The target was a type III effector from Gammaproteobacteria.

Target sequence: METLLAKLKSHPQTVSFTEVITIIEQNYTYQPTAFTNGLGNDTLFNEAGTNEGSCRIFAFAKLNQLSEAETLACFGDYYRNDVLQHPDATDHQNIRHFMKYGWQGIQFDSPPLEERACA

Starting antibody Fv, numbered sequentially along each chain: VH: QVQLVQSGAEVKKPGASVKVSCKASGYTFTRYLIHWVRQAPGQGLEWMGRILPSKNQTKYAPRLQDRVTMTRDTSTSTVYMELSSLRSEDTAVYYCARLPAVSKKDPGGKDYWGQGTTVTVSS VL: DVVMTQSPLSLPVTLGQPASISCKSSQSIDNGLDPPLLNWFQQRPGQSPRRLIYKVSNRDSGVPDRFSGSGSGTDFTLKISRVEAEDVGVYYCMQNNQNPLTFGQGTRLEIK

Co-folded model of the target and the binder:
Amino acid sequence: METLLAKLKSHPQTVSFTEVITIIEQNYTYQPTAFTNGLGNDTLFNEAGTNEGSCRIFAFAKLNQLSEAETLACFGDYYRNDVLQHPDATDHQNIRHFMKYGWQGIQFDSPPLEERACA
Amino acid sequence: QVQLVQSGAEVKKPGASVKVSCKASGYTFTRYLIHWVRQAPGQGLEWMGRILPSKNQTKYAPRLQDRVTMTRDTSTSTVYMELSSLRSEDTAVYYCARLPAVSKKDPGGKDYWGQGTTVTVSS
Amino acid sequence: DVVMTQSPLSLPVTLGQPASISCKSSQSIDNGLDPPLLNWFQQRPGQSPRRLIYKVSNRDSGVPDRFSGSGSGTDFTLKISRVEAEDVGVYYCMQNNQNPLTFGQGTRLEIK
Repeated sequence: METLLAKLKSHPQTVSFTEVITIIEQNYTYQPTAFTNGLGNDTLFNEAGTNEGSCRIFAFAKLNQLSEAETLACFGDYYRNDVLQHPDATDHQNIRHFMKYGWQGIQFDSPPLEERACA
Repeated sequence: QVQLVQSGAEVKKPGASVKVSCKASGYTFTRYLIHWVRQAPGQGLEWMGRILPSKNQTKYAPRLQDRVTMTRDTSTSTVYMELSSLRSEDTAVYYCARLPAVSKKDPGGKDYWGQGTTVTVSS
Repeated sequence: DVVMTQSPLSLPVTLGQPASISCKSSQSIDNGLDPPLLNWFQQRPGQSPRRLIYKVSNRDSGVPDRFSGSGSGTDFTLKISRVEAEDVGVYYCMQNNQNPLTFGQGTRLEIK
């Protein structure tokens, strides 16, 4: 985990989505949790059990106090390729909403991640 | 226990409107999406839309969006589906349903369906 | 819209034999970030639908272990390892990854 956090600060463009998810699964237990992304009438509601990649990443990033840029880097090529190179596309709405509203727009119904006890 | 209880059968003429109610009990009404699904006689299932009761947010099937309106009353834990400009092809059983994306360990974790409301549109 | 295409549409099966139902989507329902939200429903005659499988392969509470789901990309399968008389009904796949939510046409399972 500490290597990933250092990599996010120094070489964020090298971070892959799979790498981040693997680290999250090694260090946390996950439970399906509803969360919202956005403000006002532009709020994206994520029912518990949907968009679980985004749920894990936003929860991980919040627990580790990542910046908005570091959080976006955790999505890897889904952010760098799918979103940034296609600004008019409608895929990956949780990434696109987070780019617009940042941390102010993220709210969880309950904590989706709990730290694992050291094995 | 979770229950979704729908209003009774309706017979309507073409061009009229119908409003079907779905009263929820046994769970926190505002926390879950309610979907509407219809089934014409001898046909498959068609998703009509859904409502998030806490924010009164709706999403409708594009085919129906000009004719369907979903609302809720949080004080009575009831959602409503209104379909306007009725045609004979709108004859169907209309279901409200709670369709959580995942099964949870509590009673709110599985799907729950209303009993269905038959709407008959005939001239 | 994502079109869900089931095959076969009619499935006569001998009691105790396996059954397999295919569901194909017109485009990948997996956006790469999240697992496919591919569901299977059973509708017994005269009843409301009931979910059997969520997220491709997870059995819902109270669903017998003779039911299993699998698949990825655009190709998904529901299997019944040994068909019982109570399995008669219509089976629907449904995707919940993109609005509008869409169902397959249904597969009618009958005992021959």

All structures and all gains, losses and neutral effects described here were computed rather than measured.

In step 1, VH L52M + VL K55Y yielded a binder predicted to grip the target far less firmly than the starting design, which served as the reference. VH L52 in CDR-H2 had rested against target F45, and VL K55 in CDR-L2 had formed a salt bridge with target E52. The variant could not be placed reliably. Tyrosine cannot supply that bridge's positive charge, a plausible cost, although the two mutations were not separated.

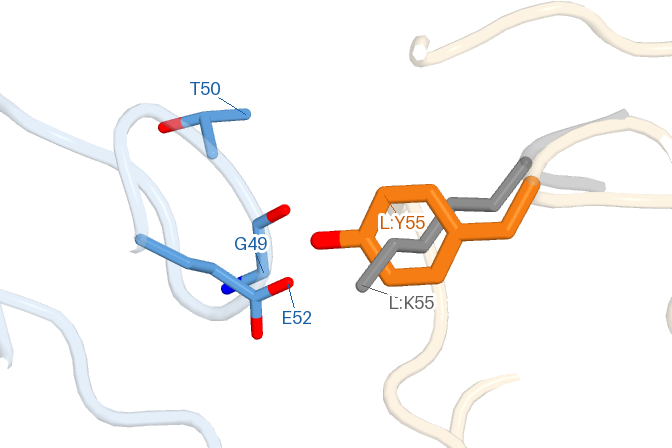
VL K55Y near target G49, T50 and E52, overlaid on the reference pose, with the old side chain gray, the new one orange and target residues blue. These views use one predicted model apiece and draw its polar contacts as dashes; a bond that most other predictions lack is treated as absent in the text.

In step 2, VH R31H + VH P100A was likely a wash, and the reference was kept. In CDR-H1, histidine gave up the arginine's marginal contact with target D109, while in CDR-H3 alanine grazed target E47 as proline had. VH A101 gained a backbone hydrogen bond to target E47, and VH V102 lost its packing against target P32. These shifts may have offset each other.

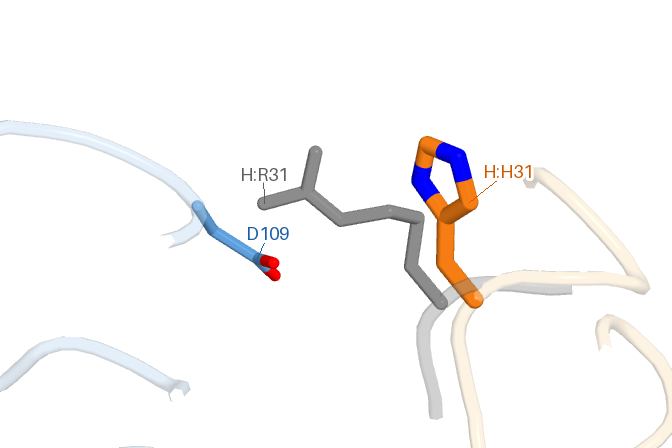
VH R31H, shown with target D109.

Step 3 examined VH L52M + VL G32W, and the predicted call was sharply reduced binding. In the reference, VH L52 lay against target F45, and the backbone of VL G32 in CDR-L1 hydrogen-bonded to target Y78. No dependable pose emerged for the variant. Tryptophan may have crowded a site suited to glycine, but the methionine could also have contributed.

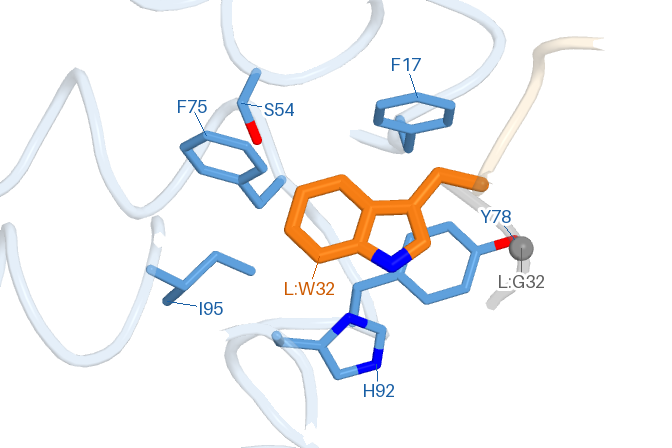
VL G32W overlaid on the reference pose, with target residues including F17, F75, Y78 and H92.

In step 4, the prediction for VL L33S was, in a word, neutral. This CDR-L1 leucine had contacted target F17, F75, Y78 and H92, whereas serine kept only F17. Shedding so much aromatic packing would ordinarily be costly, and the contacts did not explain the tolerance. The mutation was not carried forward.

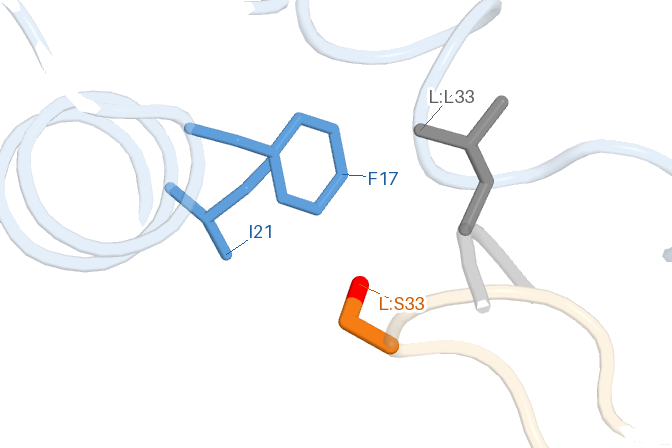
VL L33S near target F17 and I21, with the earlier binder superposed on the new pose.

Given VH L52K + VL K55V in step 5, binding was expected to be greatly diminished. The pair put a charge where leucine had met the ring of target F45 and removed the charge that had paired with target E52. Either mismatch could have been responsible, and the modelled complex was too uncertain to show new contacts.

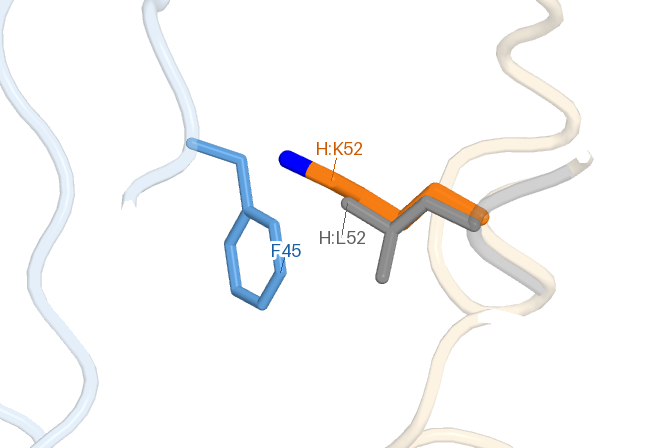
VH L52K beside target F45, overlaid on the reference pose.

In step 6, VH R31K + VL D34T gave a binder predicted to hold the target much less firmly than the reference did. VH R31 had only brushed target D109, but VL D34 in CDR-L1 had packed against target N51 and hydrogen-bonded to the backbone of E52 and G53. A carboxylate suits backbone amides, and threonine probably substituted poorly. This remained an inference, since the mutations were paired and the variant had no reliable pose.

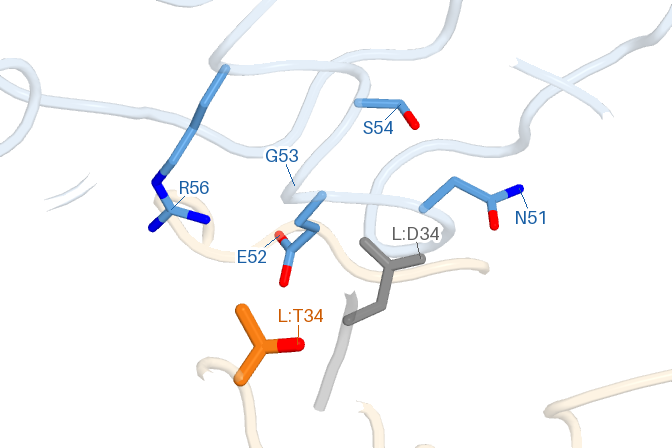
VL D34T overlaid on the reference pose, with target N51, E52, G53, S54 and R56.

In step 7, VH V102M was likely a setback. The CDR-H3 valine had sat against target P32 and G49, and with methionine the binding arrangement became uncertain. Because this mutation was made alone, it suggested that a compact side chain fitted this loop surface better than a long, flexible one.

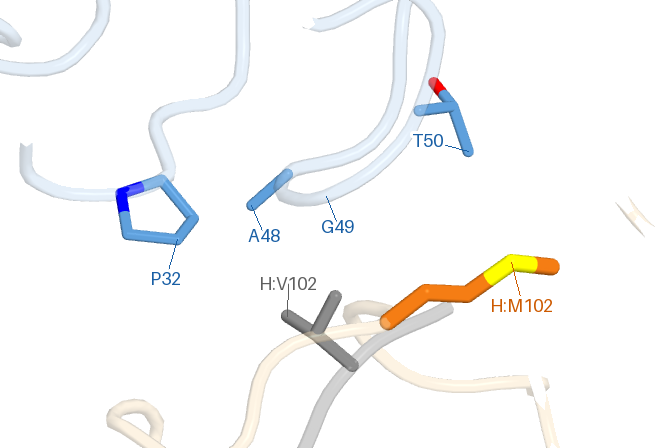
VH V102M with target P32, A48, G49 and T50.

Step 8 tested VH D106Y, for which the prediction was enhanced binding. The CDR-H3 aspartate had made no persistent contact, whereas tyrosine packed against target P32. Aromatic rings pair well with proline rings, which probably accounted for the gain. This variant became the reference.

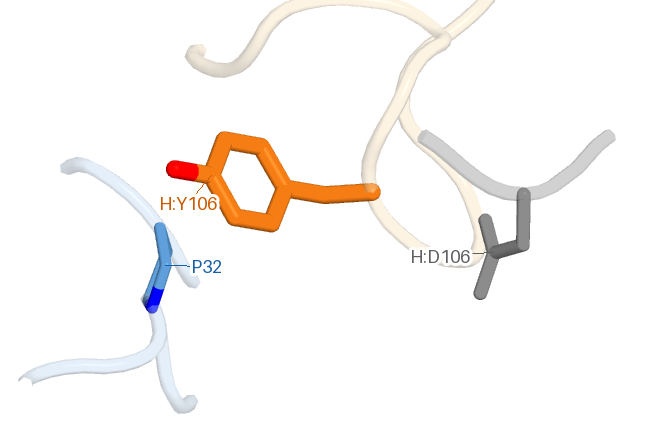
VH D106Y beside target P32, with the earlier binder superposed on the new pose.

In step 9, VH R31N + VH Y106V could be summed up as worse in predicted binding. Asparagine lost the arginine's faint contact with target D109, while valine still reached target P32. Valine may have covered the proline less fully than a ring did, but its share of the decline was not isolated. The reference kept its tyrosine.

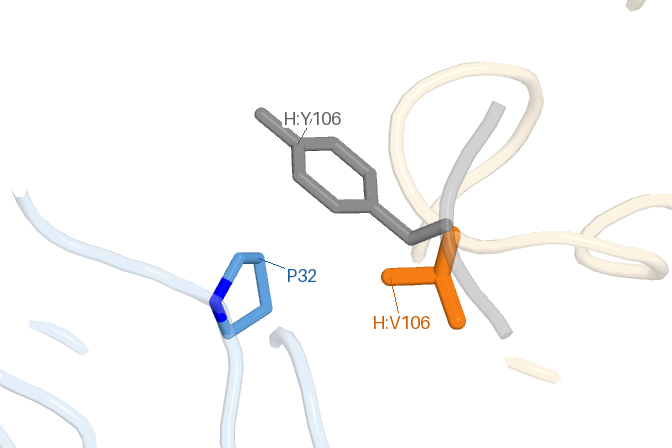
VH Y106V next to target P32.

With VH G108Y + VH D111T in step 10, the expectation was greatly diminished binding. Neither CDR-H3 residue had steadily touched the target, and the variant could not be positioned with confidence, so direct contacts offered no explanation. Replacing a flexible glycine or a charged residue near the loop's base may have altered its shape.

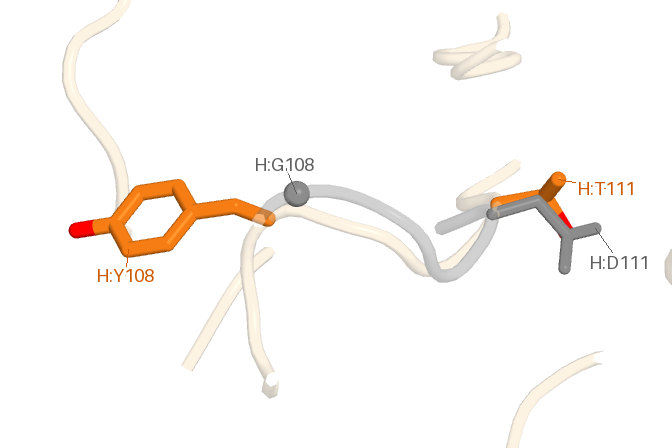
VH G108Y + VH D111T, with no target residue near enough to be drawn.

In step 11, VH L33Y + VL Q98K produced a binder with a far weaker computed grip than the reference. VH L33 in CDR-H1 had packed against target F45 and E47, whereas VL Q98 in CDR-L3 had no lasting contact. The variant's pose was unresolved. Tyrosine may have been too bulky for the leucine's site, although an effect of the added lysine was not excluded.

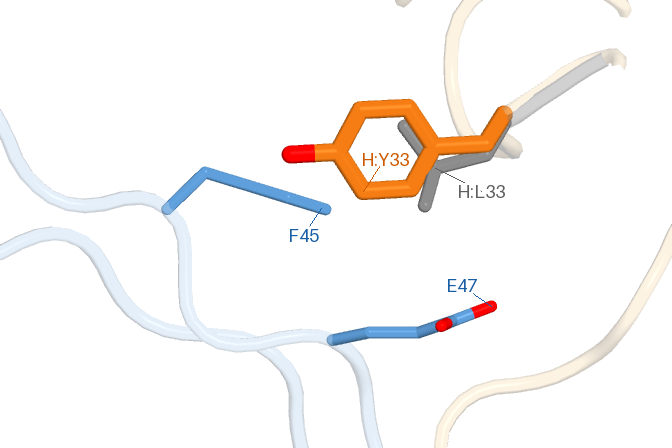
VH L33Y with target F45 and E47, overlaid on the reference pose.

In step 12, VH L52W + VL K55L was likely a major setback. VH L52 had still contacted target F45, and in this reference VL K55 supplemented its salt bridge to target E52 by packing against G49 and hydrogen-bonding to that residue's backbone. Leucine could provide neither polar interaction, and tryptophan demanded more room. No trustworthy pose was obtained, and the two effects remained inseparable.

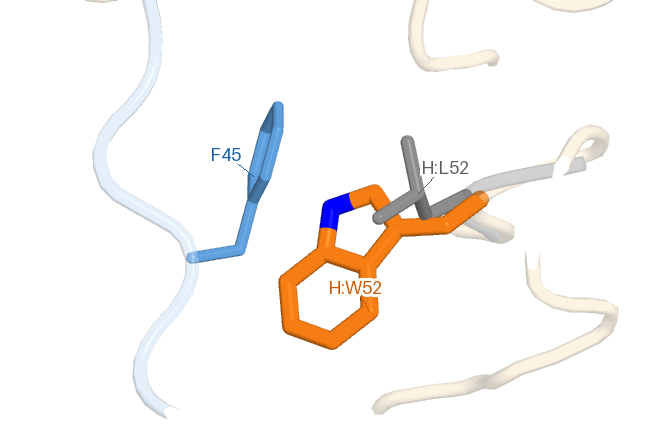
VH L52W beside target F45, overlaid on the reference pose.

Step 13 looked at VH R31K + VH P100T, and the predicted call was strongly enhanced binding. Lysine lightly touched target F45 as well as D109, which arginine had already skimmed. Threonine hydrogen-bonded to target E47, which proline had scarcely reached, and VH Y106 gained packing against target Q31. A hydroxyl partner for the glutamate was an attractive explanation, consistent with the lack of gain in the alanine variant of step 2, but neither mutation was tested alone. Both entered the new reference.

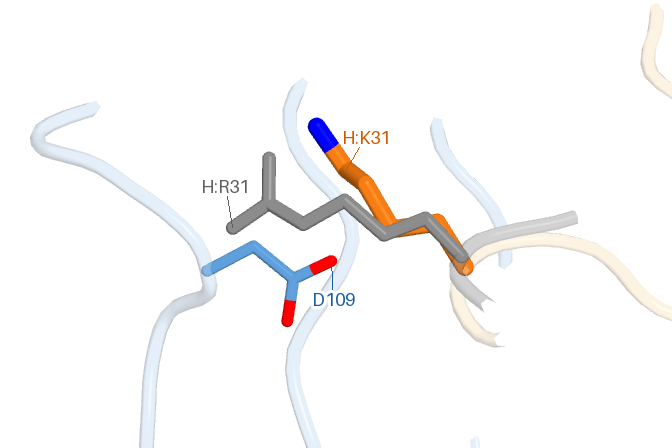
VH R31K, shown with target D109.

In step 14, the computed verdict on VH K31Y was, in short, much worse. Tyrosine kept a glancing contact with target F45 but not with D109, and VH Y106 lost its packing against target Q31 and P32. The large ring may have disturbed how CDR-H3 met the target. Loss of charge alone seemed a weaker explanation, since the earlier variant with mostly uncharged histidine had been tolerated. Lysine was retained.

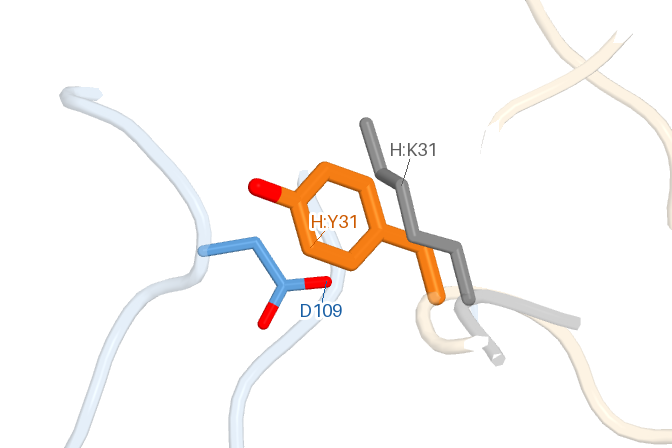
VH K31Y, shown with target D109.

Given VH V102A + VL D34K in step 15, binding was expected to fall steeply. Alanine kept the valine's contact with target P32 but not with A48. Lysine still lay against target N51, but lacked the aspartate's hydrogen bonds to the backbone of E52 and G53. Although VL L33 gained contact with target F75, VH T100 lost its bond to target E47, and VH Y106 came away from target Q31 and P32. As in step 6, the result fitted a need for the carboxylate without isolating it.

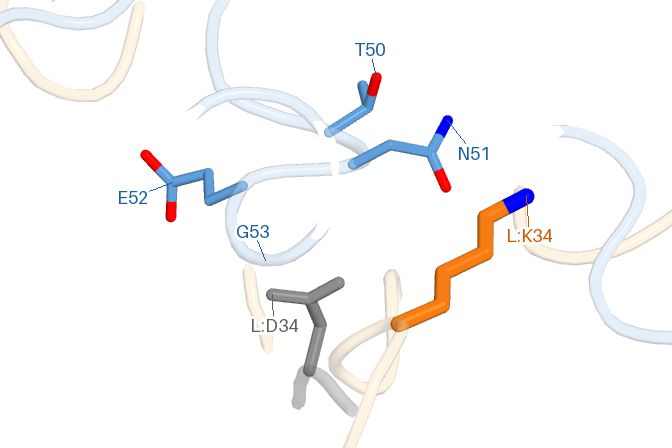
VL D34K with target T50, N51, E52 and G53.

In step 16, VH K55L + VH Y106F yielded a binder predicted to grip the target more firmly than the reference did. In CDR-H2, lysine had grazed target T36, and leucine grazed both T36 and T43. Phenylalanine preserved the tyrosine's packing against target Q31 and P32, so that contact did not require the hydroxyl. Greater hydrophobicity at either site may have helped, although the contacts changed little. The variant became the reference.

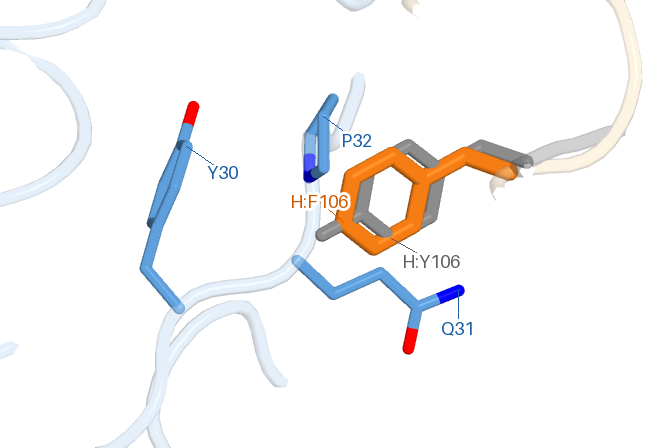
VH Y106F with target Y30, Q31 and P32.

In step 17, VH Y32H + VH F106Y was likely a setback. Neither tyrosine nor histidine at VH 32 in CDR-H1 made a stable target contact. The restored VH Y106 kept the packing against target Q31 and P32 and added a hydrogen bond to the backbone of target Y30, so the contacts did not explain the decline. The cost of desolvating the hydroxyl and an indirect effect of the histidine were both possible. Neither mutation was kept.

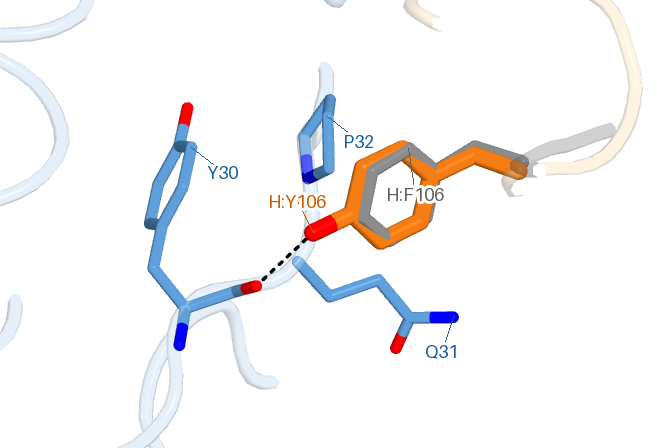
VH F106Y with target Y30, Q31 and P32.

The best design overall was that of step 16, which differed from the start by VH R31K + VH K55L + VH P100T + VH D106F. It was predicted to bind far better than the starting design, and its interface was modelled with confidence.

Its sequence was: VH: QVQLVQSGAEVKKPGASVKVSCKASGYTFTKYLIHWVRQAPGQGLEWMGRILPSLNQTKYAPRLQDRVTMTRDTSTSTVYMELSSLRSEDTAVYYCARLTAVSKKFPGGKDYWGQGTTVTVSS VL: DVVMTQSPLSLPVTLGQPASISCKSSQSIDNGLDPPLLNWFQQRPGQSPRRLIYKVSNRDSGVPDRFSGSGSGTDFTLKISRVEAEDVGVYYCMQNNQNPLTFGQGTRLEIK

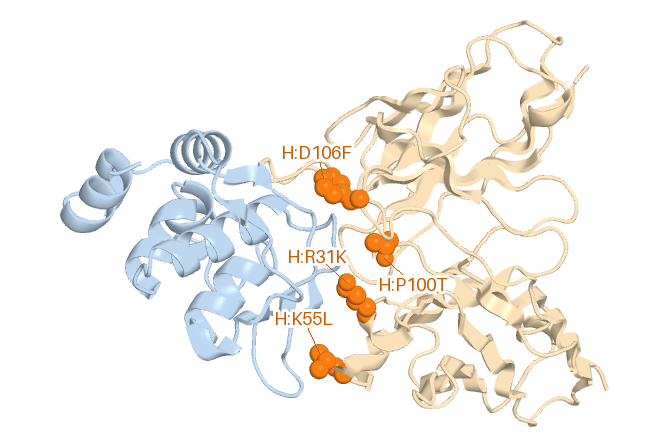
The whole final complex, with the target pale blue, the binder pale orange and side chains that differ from the start as orange spheres.

Taken together, the predictions favored leucines at VH 33 and VH 52 against target F45, a compact valine at VH 102 against target P32 and A48, and an aromatic ring at VH 106 against target Q31 and P32. They also favored lysine at VH 31 combined with threonine at VH 100, a potential hydrogen-bond donor to target E47, and leucine at VH 55 combined with phenylalanine at VH 106. In the final model, VH Q57 also hydrogen-bonded to the backbone of target T43.

In VL, the favored designs kept an aspartate at 34 for the backbone of target E52 and G53, and a lysine at 55 for the charge of target E52 and the backbone of G49. VL G32 bonded through its backbone to target Y78, and VL L37 rested on target T50. VL L33 met target F17, Y78 and H92, although serine was tolerated there.

The predictions argued most directly against tyrosine at VH 31 and methionine at VH 102. On the evidence of paired mutations only, they also disfavored replacing VH L33, VH L52, VL G32, VL D34 or VL K55, or altering VH G108 and VH D111 together.